# Refining a nanobody against ribosomal protein uL22

A lysine on one helix of uL22, a protein of the bacterial large ribosomal subunit, is met by all three binding loops (CDRs) of the nanobody studied here. Every structure and outcome below is computed rather than measured, with sequence changes judged from the predicted interface.

Target: MTVKAKTKNIGISVKKLRPYVNLIRGKKAVDALNMLSFMNSSPSETLIELIKSAMANAESSQYGVKEDLIISTIYADKSTTIRRWRARARGRAGTFNRPQSHIYVELKDENFIEGEE

Starting nanobody: DVQLVESGGGLVQAGGSLRVSCAASGRTASILDMGWFRQAPGKEREFVAAIYSVNGKTYYADSVKGRFTISRDSAKNTVYLQMNSLKPEDTAVYYCAAALYLSSSTVPLPSGYDYWGQGTQVTVSS

In silico complex, binder last:
């Protein structure tokens, strides 16, 4: 039904990622790549790589047409592994870990009919 | 801001081998899909080979399959075209090209590519 990709433990905070994630949600994947390519930032480059990975997964699965792929789902979450171990909840002085995120994306081609025809 | 620089062209006898390379530079160089085109005098630029940045999938024109191999050194943002069993009809200027994204339908089309190198001459004599 959809094609997925994700990345884990990205050294960019959810707060920094969220504006970019919100900008591209619902856009065609190719349009999102173009928009991000003009932004020249670490979050934009990370998202370009993630979107290209999802598009490559679609091609490998013979899913849809690359030009018709839409970013149907995308979100960034804080890493729960870092929170448990890194003790941000512990309140210790001298905390020095950078925020980390997981980013998840799904692409959909609304015209694609899987395996039935 | 993205620049592509080809090297390795030259003169070679029919049946011989030659390797050309293309180094990409600029902020997005590591994430470009890259390919090679060639243009013989009086002809339109034609697709030769391409390689995707994320999964390394390759594409070849039918005229070069089995003889040419495209490969990538991600650490150097450099793409290579190894040309074996060269024929006089392979004589052309070889251009490196790149795009942020290529689909299977745009891979063979010059209009699918955003960046181009200056070209390197490959001449195959009998």
């Amino acid at each position: 039904m959809t094609v997925k990709a994700k990345t884990k433990n990205i050294g960019i905070s959810v707060k920094k990622l969220r504006p970019y994630v919100n900008l591209i949600r619902g856009k065609k994947a190719v349009d999102a790549l173009n928009m991000l390519s003009f932004m020249n930032s670490s979050p934009s480059e990370t998202l370009i790589e993630l979107i290209k990975s999802a598009m490559a997964n679609a091609e490998s699965s013979q899913y849809g047409v690359k030009e018709d792929l839409i970013i149907s789902t995308i979100y960034a979450d804080k890493s729960t592994t870092i929170r448990r171990w890194r003790a941000r909840a512990r309140g210790r002085a001298g905390t020095f870990n950078r925020p980390q995120s997981h980013i998840y994306v799904e692409l959909k081609d609304e015209n694609f009919i899987e395996g039935e025809e | 801001d993205v620049q592509l620089v080809e090297s390795g062209g030259g003169l070679v006898q029919a049946g011989g081998s030659l390797r050309v390379s293309c180094a990409a530079s600029g902020r997005t160089a590591s994430i470009l899909d890259m390919g090679w085109f060639r243009q013989a005098p009086g002809k339109e630029r034609e697709f030769v080979a391409a390689i995707y940045s994320v999964n390394g999938k390759t594409y070849y024109a039918d005229s070069v399959k089995g003889r040419f191999t495209i490969s990538r050194d991600s650490a150097k943002n450099t793409v290579y075209l190894q040309m074996n069993s060269l024929k006089p009809e392979d004589t052309a200027v070889y251009y490196c090209a790149a795009a942020l994204y290529l689909s299977s339908s745009t891979v063979p089309l010059p209009s699918g590519y955003d960046y181009w190198g200056q070209g390197t001459q490959v001449t195959v004599s009998s």

Numbering runs sequentially along each chain, not by an antibody scheme. The lysine is target K52. It forms a salt bridge with binder D33, hydrogen-bonds to binder S53 and the backbones of I31 and L100, and lies against V54. Nearby, binder I31 rests on target I48, L100 on target S37, and Y101 on target M55 and K66.

Each round makes substitutions in the nanobody and compares the result with the incumbent, the best design so far.

## Round 1: R27I, Y52D, N55F

Binding after R27I, Y52D and N55F is predicted to be weaker. In CDR1, R27 only grazes target N40 and E45, while Y52 and N55 in CDR2 have no steady partner. The variant has no reliable pose, and such sparse contacts do not explain why. The starting design remains the incumbent.

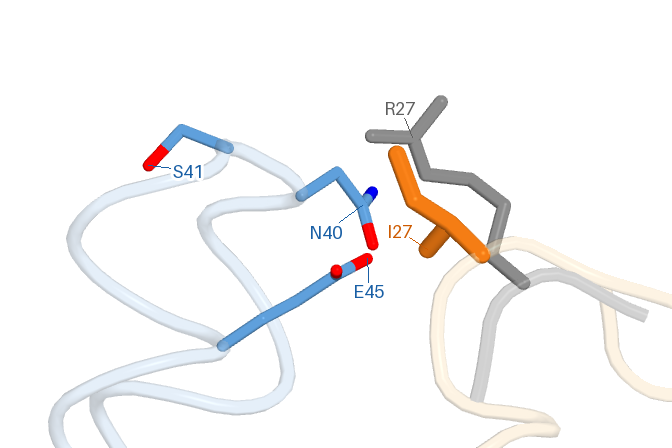
R27I beside target N40, S41 and E45, with the old side chain gray, the new one orange and target residues blue. Only one of the repeated predictions is pictured each time, with dashes for its possible hydrogen bonds; a bond that most other predictions lack is treated as absent in the text.

## Round 2: I31F, Y52L, Y101W

With I31F, Y52L and Y101W, affinity is expected to decrease. The model cannot place this variant with confidence. Y52 has no steady contact to lose, but I31 and Y101 both lie against the target, where bulkier replacements may not fit. None is kept.

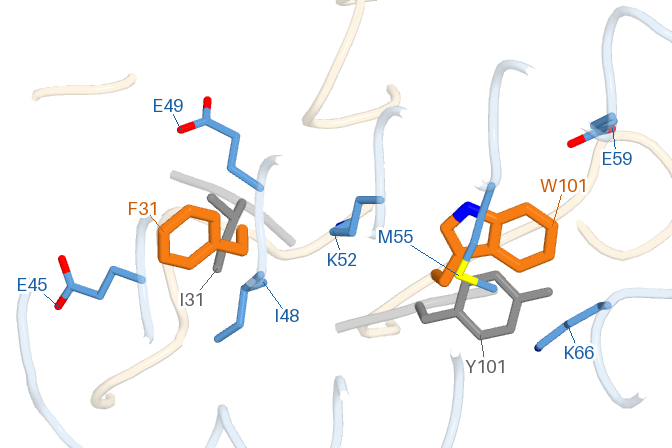
Y101W and I31F with target E45, I48, E49, K52, M55, E59 and K66.

## Round 3: I31L, S105R

If I31L and S105R are made, the nanobody is predicted to bind better. L31 keeps the contact with target I48 and the backbone hydrogen bond to K52, and also reaches E45 and E49. Leucine branches farther from the backbone than isoleucine, which may suit this stretch of helix. Position 105 in CDR3 finds no steady partner either way, so leucine is the likelier contributor. Both substitutions carry forward.

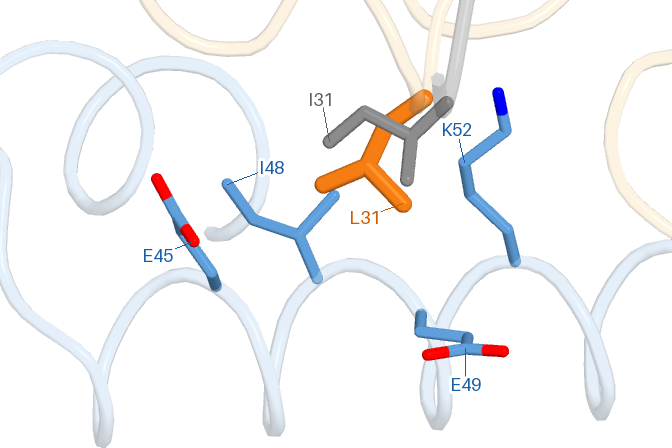
I31L with target E45, I48, E49 and K52.

## Round 4: S30R, Y101F, S104T

Predicted binding after S30R, Y101F and S104T is stronger. Where S30 has no steady contact, R30 forms salt bridges with target E45 and E49, a natural match for that acidic patch. F101 gives up tyrosine's hydrogen bond to the backbone of target M55, but keeps M55 and K66 and adds A56 and E59. T104 hydrogen-bonds to target E59 just as serine does. All three join the incumbent.

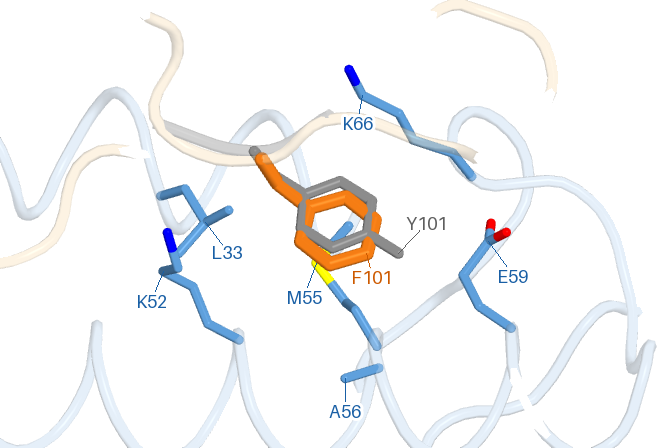
Y101F with target L33, K52, M55, A56, E59 and K66.

## Round 5: R30K, Y52E, T104V

Given R30K, Y52E and T104V, computed affinity falls. K30 keeps its positive charge but holds neither of arginine's salt bridges, although binder R27 shifts to pair with target E45. E52 brings a negative charge close to target E59. V104, lacking a hydroxyl, retains only the backbone hydrogen bond to E59. Any of these could cost something, and the incumbent stands.

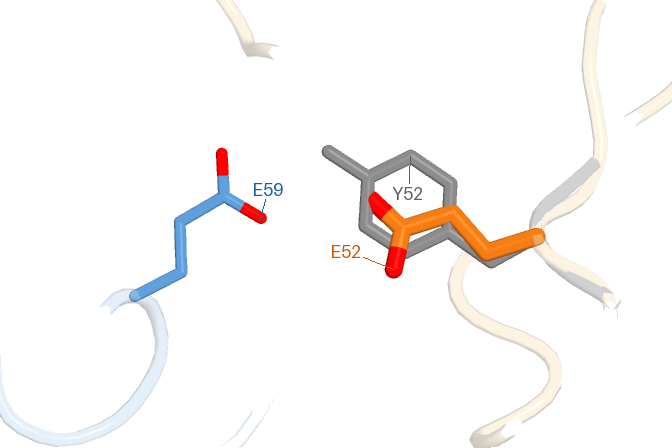
Y52E beside target E59.

## Round 6: L31Y, S53T

If L31Y and S53T are made, the nanobody is expected to bind worse. Y31 still lies on target E45 and I48 but loses E49, as does its neighbor R30, suggesting that the ring disturbs CDR1. In CDR2, T53 merely brushes target K52, to which serine hydrogen-bonds. Both are dropped.

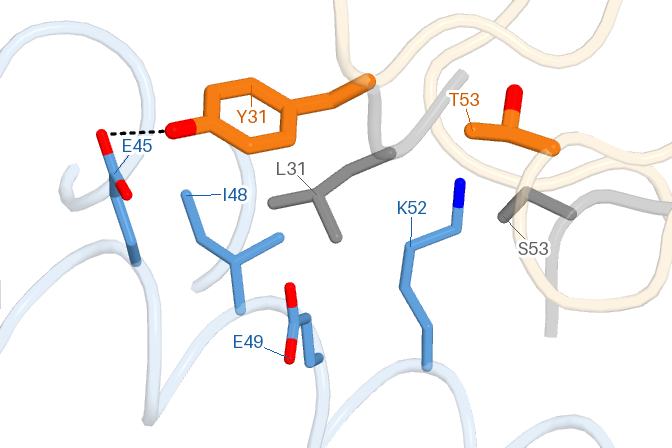
L31Y and S53T with target E45, I48, E49 and K52.

## Round 7: R30T, L31R, R105L

Binding after R30T, L31R and R105L is predicted to be far weaker. No dependable pose emerges. The substitutions remove the arginine paired with target E45 and E49, put a charge where leucine covers I48, and take away R105, which in the incumbent now forms a salt bridge with target E67. The incumbent is unchanged.

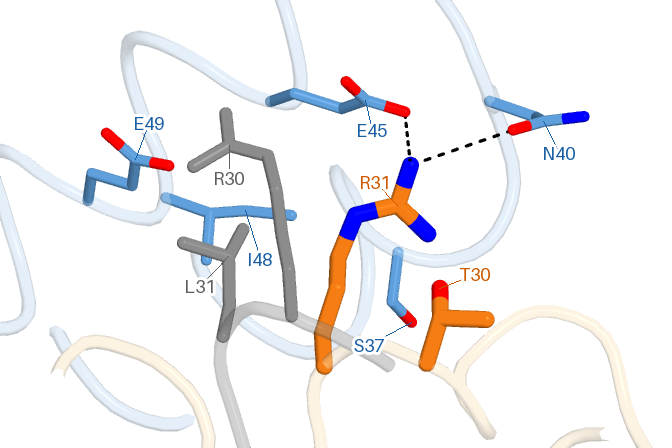
L31R and R30T with target S37, N40, E45, I48 and E49.

## Round 8: V54Y, F101L

With V54Y and F101L, affinity is expected to drop. V54 sits against target K52 and S53, whereas the larger tyrosine only skims E49 and S53. L101 touches target L33 and M55 but gives up A56, E59 and K66, perhaps because it lacks the ring's broad face. Binder R30 also loses its salt bridge to E45. Neither substitution is kept.

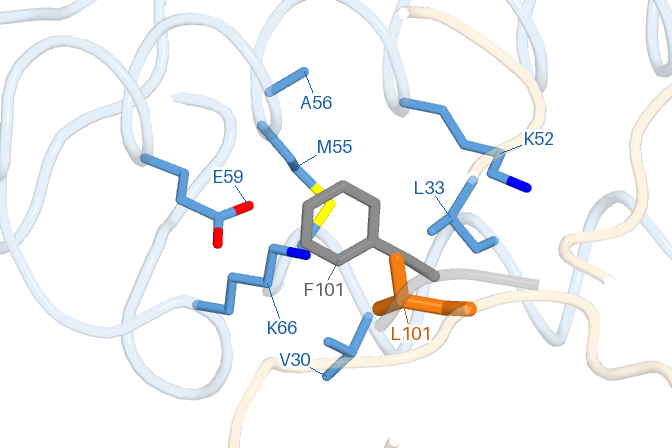
F101L with target V30, L33, K52, M55, A56, E59 and K66.

## Round 9: R27L, L31R

If R27L and L31R are made, predicted binding is much worse. The model finds no convincing pose. In the incumbent, R27 rests on target S37 and F38 and hydrogen-bonds to the S37 backbone, which a leucine side chain cannot do. L31R recurs from round 7, suggesting that nearby glutamates do not make up for placing a charge over target I48. The variant is discarded.

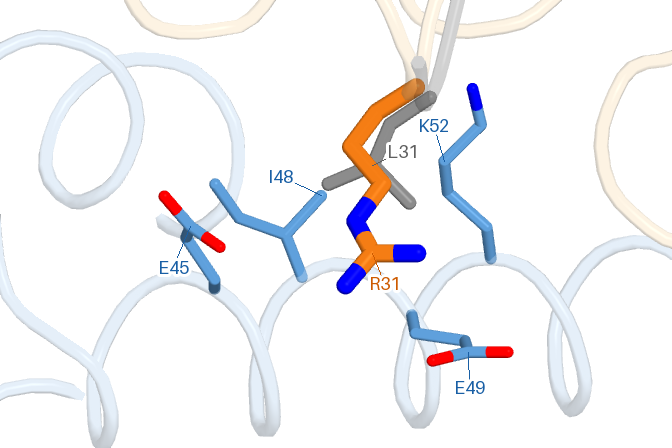
L31R with target E45, I48, E49 and K52.

## Round 10: S53W, F101V

Modelled binding after S53W and F101V is far weaker. The variant's placement is too uncertain to read contacts from. Tryptophan replaces the small serine that hydrogen-bonds to target K52, and valine is probably too short to span target M55, A56, E59 and K66 as phenylalanine does. The incumbent stays.

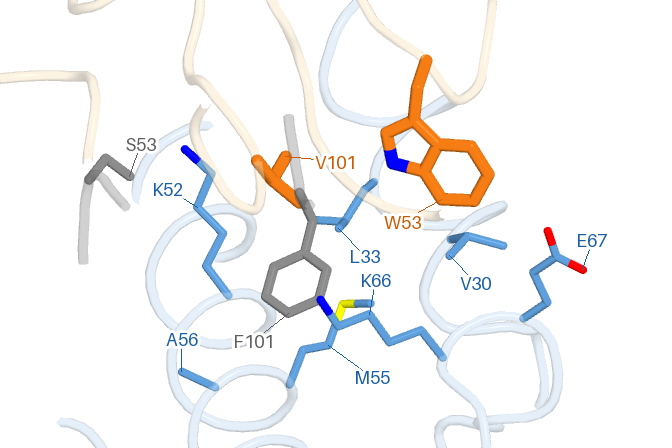
F101V and S53W with target V30, L33, K52, M55, A56, K66 and E67.

## Round 11: Y52E, F101Y

Given Y52E and F101Y, affinity is predicted to increase. E52 again lies near the like charge of target E59, but this time also forms a salt bridge with K66. The restored Y101 settles on target V30, L33 and M55, a hydrophobic patch suited to a ring. Binder Y59 gains a hydrogen bond to target E59, and the L102 backbone gains one to K66.

Both substitutions carry forward. Each residue has already appeared in a design that was displaced or rejected, so their value seems to depend on context.

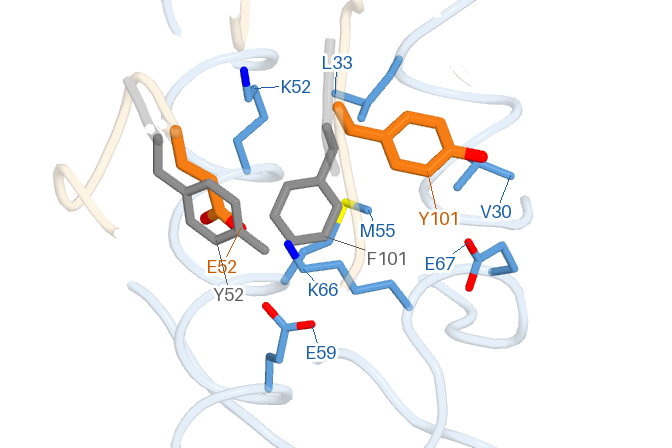
F101Y and Y52E with target V30, L33, K52, M55, E59, K66 and E67.

## Round 12: L31S, N55V

If L31S and N55V are made, the nanobody is predicted to bind far worse. S31 keeps the backbone hydrogen bond to target K52 but loses all packing on E45, I48 and E49. Binder position 55 only grazes target A56 before and after, so the missing leucine is the likelier cause, though Y59 also lets go of target E59. Neither is retained.

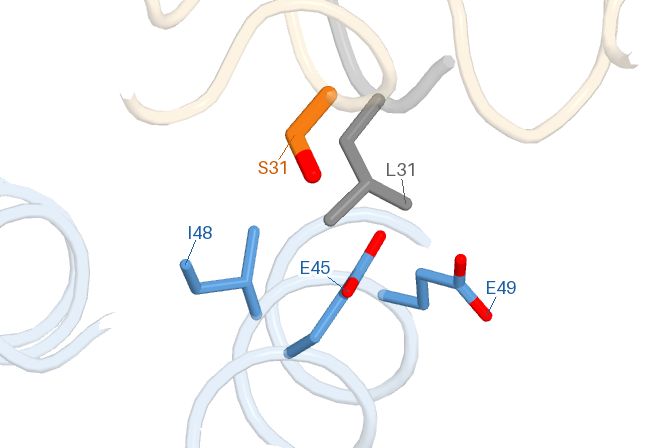
L31S with target E45, I48 and E49.

## Round 13: L31D, L100M, S103G

Binding after L31D, L100M and S103G is expected to be much weaker. No trustworthy pose remains. Aspartate would face the like charges of target E45 and E49, methionine replaces the leucine resting on target L33 and S37, and glycine removes the serine that touches K66 and hydrogen-bonds to E67. The incumbent holds.

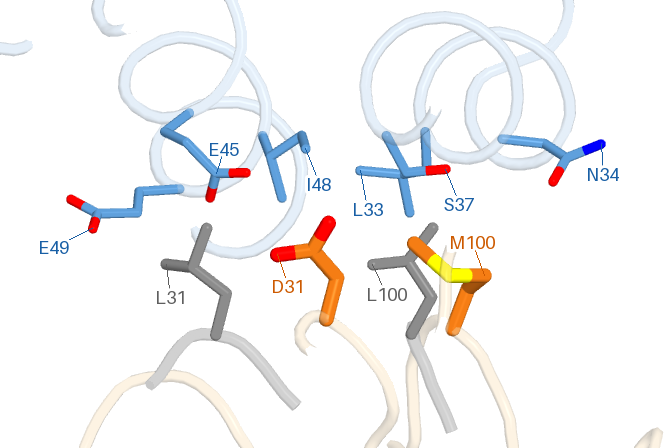
L100M and L31D with target L33, N34, S37, E45, I48 and E49.

## Round 14: T28I, V107G, D114G

With T28I, V107G and D114G, predicted affinity rises. T28 grazes target S37, and I28 extends that light touch to E45 and I48. Positions 107 and 114 have no steady partners before or after, so direct contacts explain little.

The glycines may let CDR3 settle differently: L100 adds target N34, Y101 adds K66, and the T104 backbone hydrogen-bonds to E67. Meanwhile, binder E52 and S103 lose target K66, and binder S53 loses its hydrogen bond to K52. This variant becomes the incumbent.

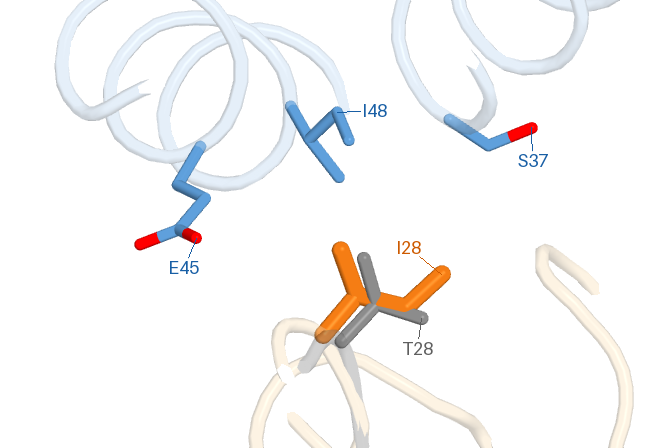
T28I with target S37, E45 and I48.

## Round 15: N55Y, K57R, L100Q

If N55Y, K57R and L100Q are made, the nanobody is expected to bind worse. CDR2 gains contacts: Y55 lies on target A56 and hydrogen-bonds to N57, while R57 keeps lysine's salt bridge to target E59 and adds a hydrogen bond to S60. But polar Q100 loses leucine's packing on target L33, N34 and S37, which plausibly outweighs those gains. All three are dropped.

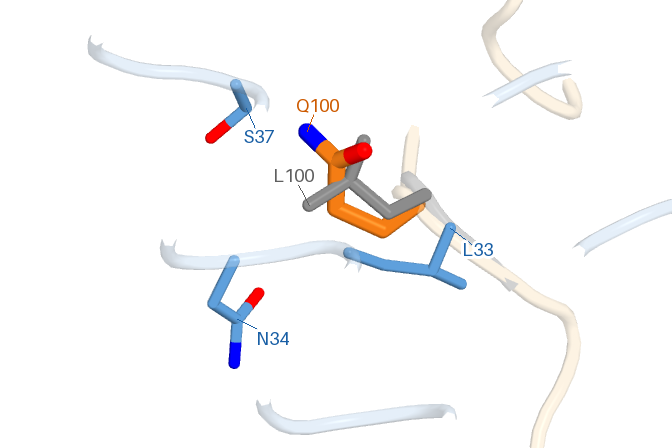
L100Q with target L33, N34 and S37.

## Round 16: S53T, L100K, S103T

Predicted binding after S53T, L100K and S103T is far weaker. The model cannot settle on a pose. Binder S53 now only brushes target K52, and threonine could in principle keep the hydrogen bond from position 103 to target E67. Suspicion therefore falls mainly on lysine, which puts a charge where leucine meets target L33. The incumbent stays.

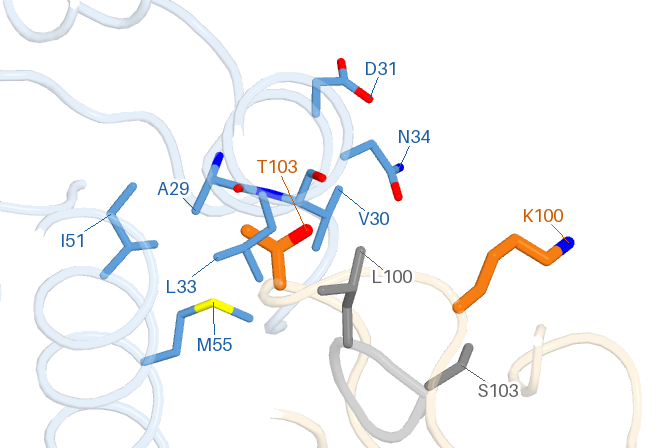
L100K and S103T, laid onto the earlier design's pose, with target A29, V30, D31, L33, N34, I51 and M55.

## Round 17: V54L, L100G

Given V54L and L100G, affinity is expected to fall sharply. L54 keeps target K52 but loses target S53. G100 makes backbone hydrogen bonds to N34 and K52, yet has no side chain to cover L33, N34 and S37. Binder K57 and Y59 also release target E59, and closer packing by I28 apparently cannot compensate. The variant is discarded.

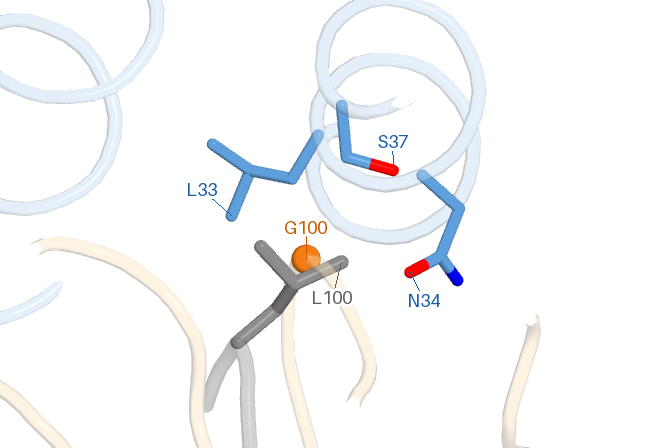
L100G with target L33, N34 and S37.

## Round 18: R30K, Y101M

If R30K and Y101M are made, the nanobody is predicted to bind worse. As in round 5, K30 finds no steady partner, forfeiting the salt bridge to target E49. Arginine's longer reach and broader charged tip may be what matters. M101 keeps target M55 and K66 and touches K52, but leaves V30, L33 and E67. Neither is kept.

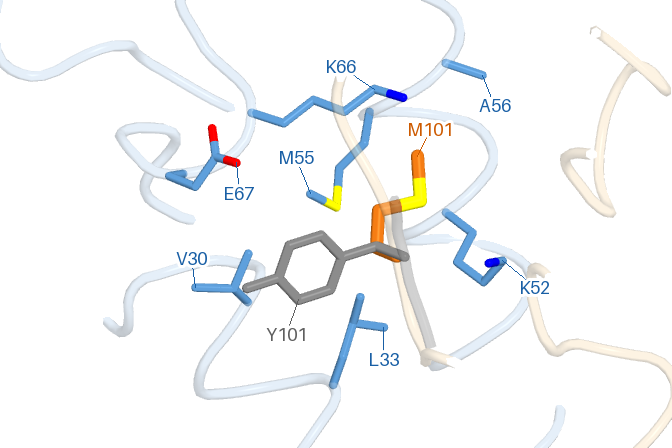
R30K's companion substitution, Y101M, with target V30, L33, K52, M55, A56, K66 and E67.

## The resulting design

The best design overall comes from round 14. It carries T28I, S30R, I31L, Y52E, S104T, S105R, V107G and D114G, with position 101 back at tyrosine. Its interface is modelled with confidence, and it is predicted to bind far better than the starting nanobody.

Final nanobody: DVQLVESGGGLVQAGGSLRVSCAASGRIARLLDMGWFRQAPGKEREFVAAIESVNGKTYYADSVKGRFTISRDSAKNTVYLQMNSLKPEDTAVYYCAAALYLSTRTGPLPSGYGYWGQGTQVTVSS

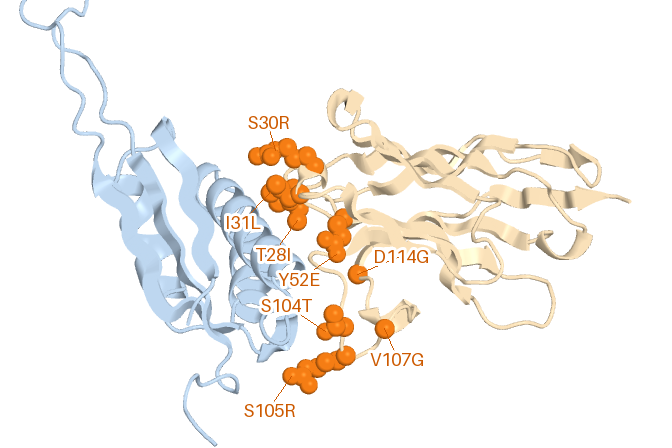
The whole final complex, with the target pale blue, the binder pale orange and side chains that differ from the start as orange spheres.

## What this target wants from a binder

Substitutions always came in groups, so these preferences are inferred from recurring patterns.

The predictions favor leucine at binder position 31, over target E45, I48 and E49, and at 100, over target L33, N34 and S37. Both also hydrogen-bond through their backbones to target K52, which binder D33 and V54 hold with a salt bridge and packing. Position 101 favors tyrosine or phenylalanine against target M55 and its surroundings.

Around this core, the predictions favor partners for the target's acidic residues. Binder R27 and R30 pair with target E45 and E49, binder K57 and Y59 engage target E59, and S103, T104 and R105 meet target E67 and D68.

They disfavor charged, small or aromatic residues at 31, polar residues or glycine at 100, non-aromatic residues at 101, and lysine in place of R30. Designs with larger side chains at binder 53 or 54, beside the central lysine, are also predicted to bind less well.